Student: The target is a sulfatase-modifying factor enzyme-like domain-containing protein from Planctomycetota.

Target sequence: MDLVAVPPGEFIMGSSPRERGHSRYQGPQHRVRITGGFYMGAHEVTQGQYEEVMGTDPSAFRGPRRPVEMVTWNDAREFCRRLSQGEGLTYRLPTEAEWEYACRAGSTTAYSFGDGWDDQGDYLLGGYAWYGRNSDEQTHEVGQKPPNAWGLHGMLGNVREWCQDWFGEYYYWQSPVNDPAGPASGRSRVLRGGSWRSSGADCRSAAREGYTPTVAREYIGFRVVCDPGG

Starting minibinder: MSKRIEKRLEEIEELVEELRELSKDDFLEEFFELYDAFFDLLKKVYEDLEDEDYDEEEVEENIELMEEYIDKMKKVVKKLKQ

Tutor: All structures and binding outcomes here are computed predictions, not measurements.

Student: Does swapping the binder's Leu42 to Gln tighten or loosen the modelled complex?

Tutor: It loosens it. Leu42, on helix 2, has no steady target contact, while Gln grazes the target's Gly21 and His22. Binder Phe27 also loses target Tyr170. A polar amide may disturb the binder's own hydrophobic packing. The start remains the parent sequence, the best so far.

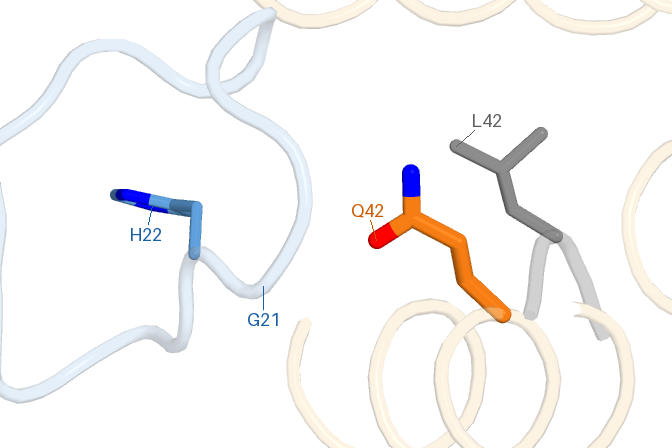
Leu42 to Gln near target Gly21 and His22, with the old side chain gray, the new orange and target residues blue. Here and below, any dashes link polar atoms that lie close in one sampled model; only those that persist from model to model count as bonds in the text.

Student: True or false: Val16 to Ile with Lys24 to Pro changes binding very little.

Tutor: False; predicted binding improves. On helix 1, Val16 rests against target Pro28 and Trp173, whereas the larger Ile meets target Pro17. Loop position 24 makes no lasting contact either way. Neither swap can be credited alone, and both are kept.

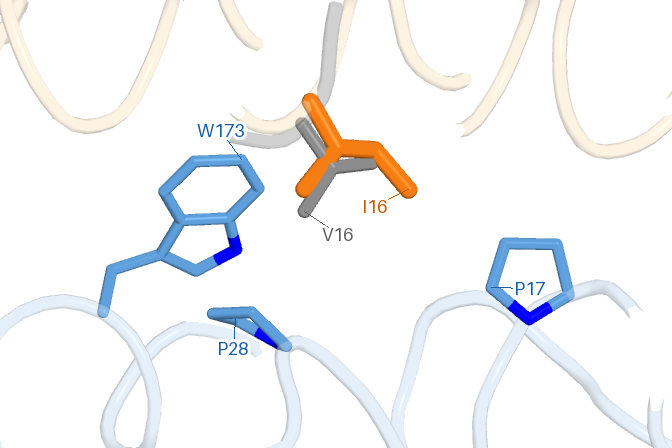
Val16 to Ile, with target Pro17, Pro28 and Trp173.

Student: Classify binding after Tyr35 to Trp with Phe39 to Met: increased, decreased or unchanged?

Tutor: Greatly decreased in the prediction, so both are dropped. On helix 2, Tyr35 hydrogen-bonds to target His22 and lies against target Arg24; Trp instead meets target Trp173. Met39 retains Phe's contacts with target Pro17 and His22 and adds Arg24, but much of helix 1 loses that proline. The bulkier Trp may reposition the binder.

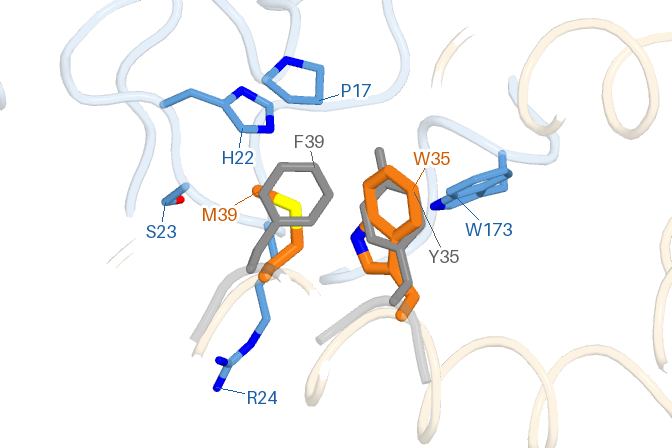
Tyr35 to Trp and Phe39 to Met near target Pro17, His22, Arg24 and Trp173, with the old binder laid onto the new pose.

Student: How does the candidate with Glu6 to Asp and Phe39 to Ser fare against the parent sequence?

Tutor: Far worse in the model, and it is discarded. Glu6, on helix 1, brushes target Arg18, and Phe39 covers target Pro17 and His22. The candidate cannot be placed reliably, so its contacts are unknown. Losing Phe's broad nonpolar face is a plausible cause.

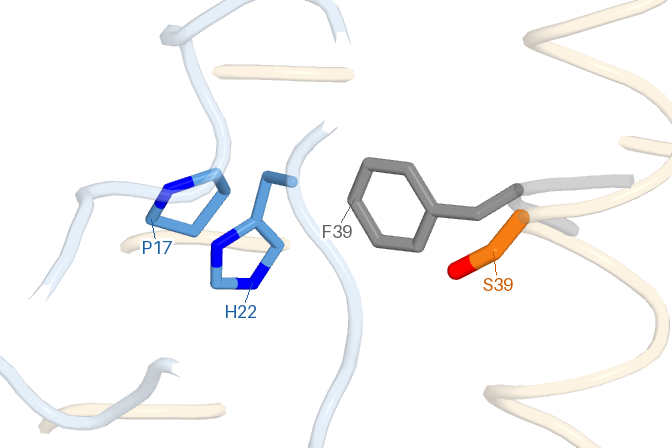
Phe39 to Ser, laid onto the earlier pose beside target Pro17 and His22.

Student: What's the verdict on Leu19 to Val with Lys43 to Met?

Tutor: Favourable: predicted binding improves, and both carry forward. On helix 1, Val19 keeps Leu's contact with target Trp173 and adds packing and a backbone hydrogen bond to target Gln174. Position 43, on helix 2, stays out of steady contact. The pose shifts: binder Arg20 hydrogen-bonds to the target backbone at Tyr172 and Ser175, and binder Leu22's backbone to target Gln174, while binder Ile12 and Glu13 leave target Pro17. The shorter Val may permit this seating, though it is not tested alone.

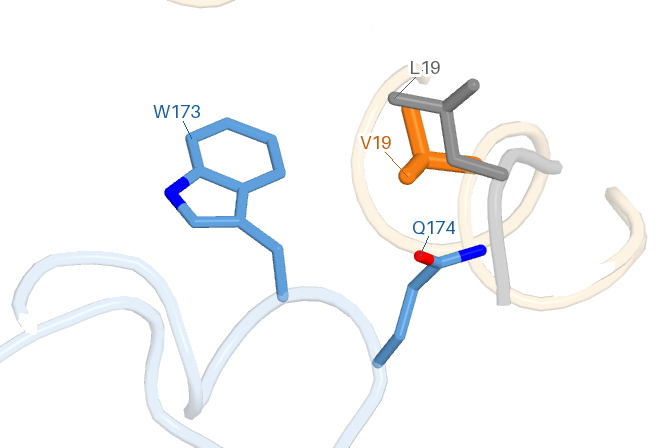
Leu19 to Val beside target Trp173 and Gln174, with the old binder laid onto the new pose.

Student: Does Ile12 to Val impair binding?

Tutor: Yes, modelled binding is impaired, so Ile stays. From helix 1 it just reaches target Trp173; Val has no steady contact. Binder Val19's packing and Leu22's hydrogen bond with target Gln174 also disappear. Ile's extra carbon may help support the pose.

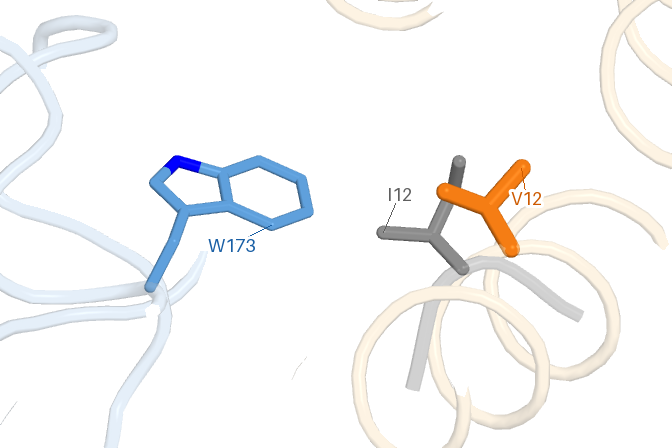
Ile12 to Val near target Trp173.

Student: Does Asp26 to Leu with Leu42 to Gln tighten or loosen the modelled complex?

Tutor: It loosens it greatly, and neither is kept. Loop position 26 has no stable target contact before or after. Leu42 now sits against target Pro17, which Gln only skims, and binder Val19 loses target Gln174. Gln's earlier result makes it the likelier culprit.

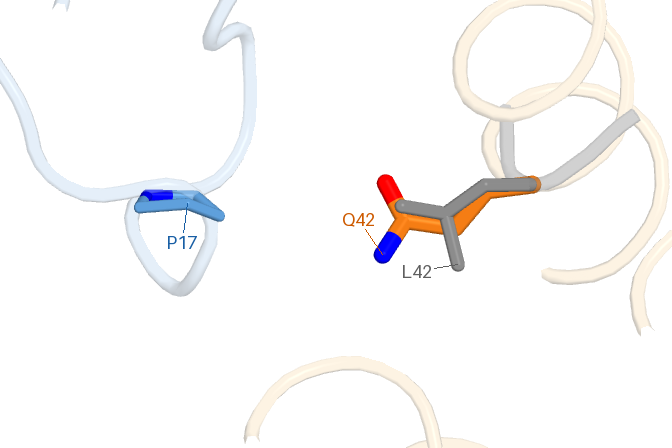
Leu42 to Gln beside target Pro17, with the old binder laid onto the new pose.

Student: True or false: Glu10 to Arg changes binding very little.

Tutor: True, in the prediction, so the parent sequence stands. Glu10, on helix 1, has no steady partner in this pose, and Arg merely grazes target Arg18, which may explain why reversing the charge is tolerated.

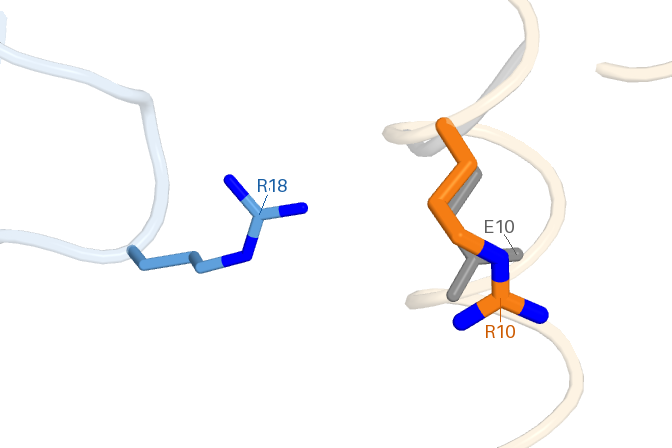
Glu10 to Arg near target Arg18.

Student: How would you classify binding after Asp26 to Leu, Phe27 to Asp and Phe32 to Tyr?

Tutor: Increased, by the model, and all three are retained. Neither loop position, 26 or 27, holds the target before or after. On helix 2, Tyr32 lies against target Tyr170 and Trp173, like Phe. Binder Leu28 gains target Gln174, binder Tyr46 gains target Pro17, and binder Arg20 adds a hydrogen bond to target Ser175. The loop may settle differently, but the swaps' contributions cannot be separated.

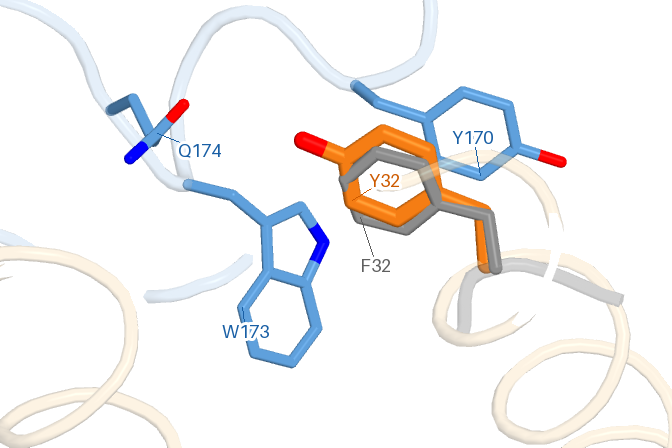
Phe32 to Tyr, with target Tyr170, Trp173 and Gln174.

Student: How does Glu17 to Phe with Val19 to Leu fare?

Tutor: It is predicted to fare worse, so both are dropped. On helix 1, Phe17 reaches target Gln29, where Glu has no steady contact. Leu19 keeps target Trp173 but loses the backbone bond to target Gln174, and binder Leu9 leaves target Pro17 and Arg18. This fits a preference for the smaller Val, without proving it.

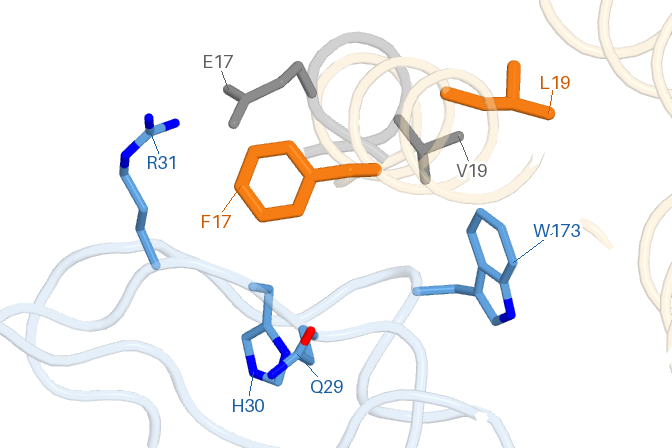
Val19 to Leu and Glu17 to Phe near target Gln29, His30, Arg31 and Trp173, with the old binder laid onto the new pose.

Student: What's the verdict on Glu10 to Asp, Glu17 to Phe and Leu42 to Gln?

Tutor: Unfavourable, with much weaker predicted binding; none is kept. Asp10 loses Glu's faint contact with target Arg18, and position 17 has no steady partner either way. Gln42 meets target Pro17 as Leu does, but binder Leu9's packing and Glu13's salt bridge with target Arg18 vanish. Gln is again suspect, perhaps because an amide suits proline's nonpolar ring poorly.

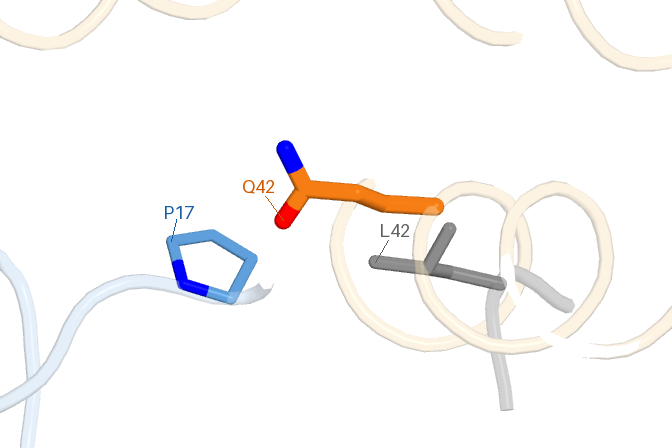
Leu42 to Gln beside target Pro17.

Student: Does Phe31 to Val with Leu42 to Gln impair binding?

Tutor: Yes, computed binding weakens, and the parent sequence stays. On helix 2, Val31 still touches target Trp173, though it offers less surface than Phe. Gln42 only brushes Leu's partner, target Pro17, and binder Arg20 loses target His30 and Ser175. Either swap could contribute.

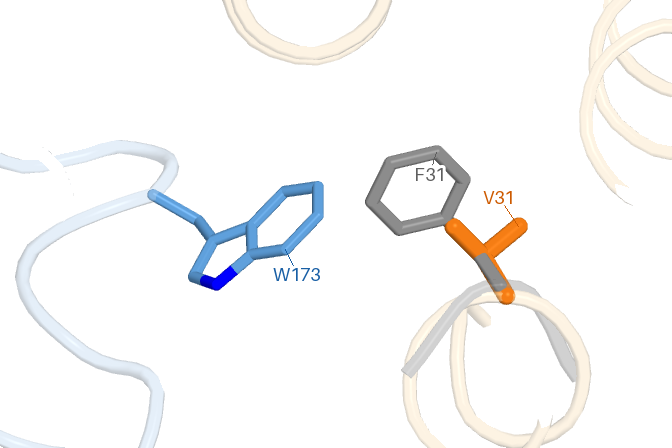
Phe31 to Val beside target Trp173.

Student: Does Ile12 to Leu with Glu17 to Phe tighten or loosen the complex?

Tutor: Neither; modelled binding is about the same, and the swaps are not adopted. Leu12 grazes target Trp173, while Ile12, Glu17 and Phe17 lack steady contacts here. Leu preserves Ile's bulk, which may be why it is tolerated better than Val.

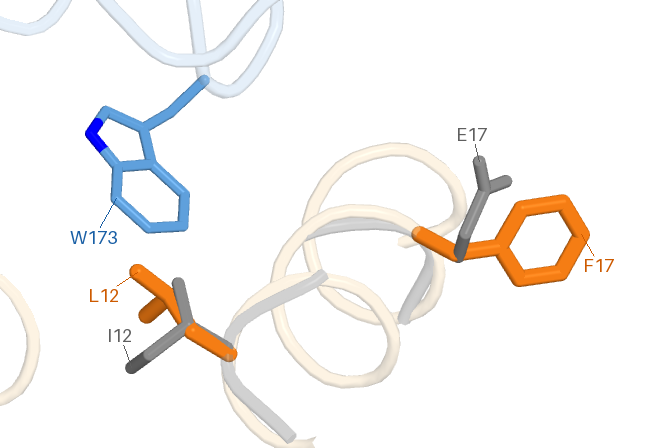
Ile12 to Leu and Glu17 to Phe, with target Trp173.

Student: True or false: Glu6 to Asp with Tyr35 to Phe changes binding very little.

Tutor: False; predicted binding deteriorates, so both are dropped. Asp6 preserves Glu's salt bridge to target Arg18, and Phe35 preserves Tyr's packing against target Trp173, so these contacts don't explain the result. Binder Glu13 does lose its bridge to target Arg18, which may matter.

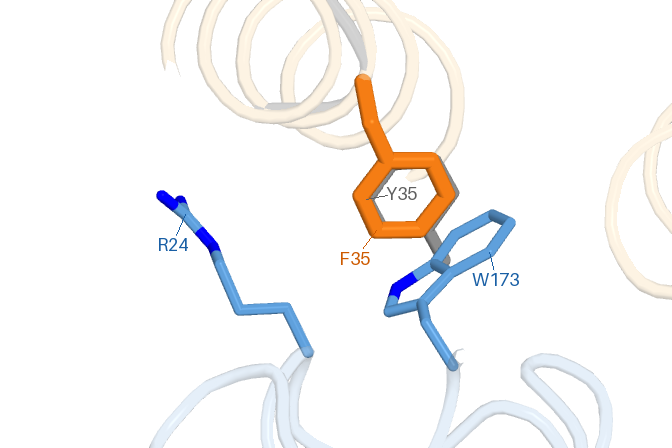
Tyr35 to Phe near target Arg24 and Trp173.

Student: Classify binding after Tyr32 to Leu: increased, decreased or unchanged?

Tutor: Increased in the prediction, and Leu is kept. Both side chains contact target Tyr170 and Trp173, but the backbone hydrogen bonds to target Gln174 move from binder Val19 and Leu22 to Pro24 and Leu26. The smaller Leu may let that loop fit more snugly.

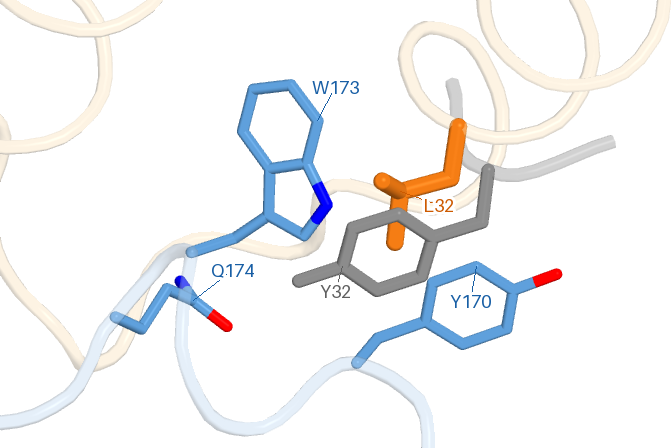
Tyr32 to Leu, with target Tyr170, Trp173 and Gln174.

Student: Which candidate is best overall?

Tutor: This last one, with a confidently modelled interface and far better predicted binding than the start. It carries Val16 to Ile, Leu19 to Val, Lys24 to Pro, Asp26 to Leu, Phe27 to Asp, Phe32 to Leu and Lys43 to Met.

Final sequence: MSKRIEKRLEEIEELIEEVRELSPDLDLEEFLELYDAFFDLLMKVYEDLEDEDYDEEEVEENIELMEEYIDKMKKVVKKLKQ

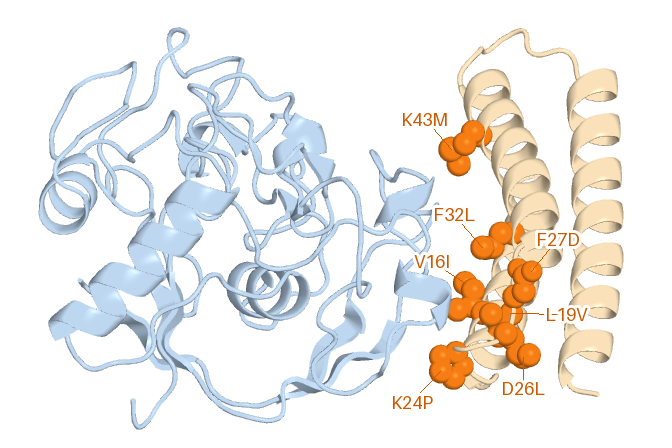
The final complex, with the target pale blue, the binder pale orange and side chains that differ from the start as orange spheres.

Student: What does this target want from a binder?

Tutor: The predictions favour nonpolar cover for two patches. Binder Ile16, Val19, Phe31, Leu32 and Tyr35 surround target Trp173, with Leu preferred over Tyr at 32. Binder Leu9, Leu42 and Tyr46 cover target Pro17. Nearby, the binder's aromatic Phe39 lies along target His22 to Arg24.

Polar contacts complete the modelled interface. Acidic binder residues pair with target arginines: Glu6 and Glu13 with Arg18, Asp36 and Asp40 with Arg24. Binder Arg20 hydrogen-bonds to target Tyr172 and Ser175, and the binder's loop backbone to target Gln174.

In the binder, the predictions argue against polar Gln at 42 and shrinking Ile12 to Val. Less certainly, since these swaps come with others, they disfavour Leu at 19, Val at 31, Trp or Phe at 35, and removing the ring at 39.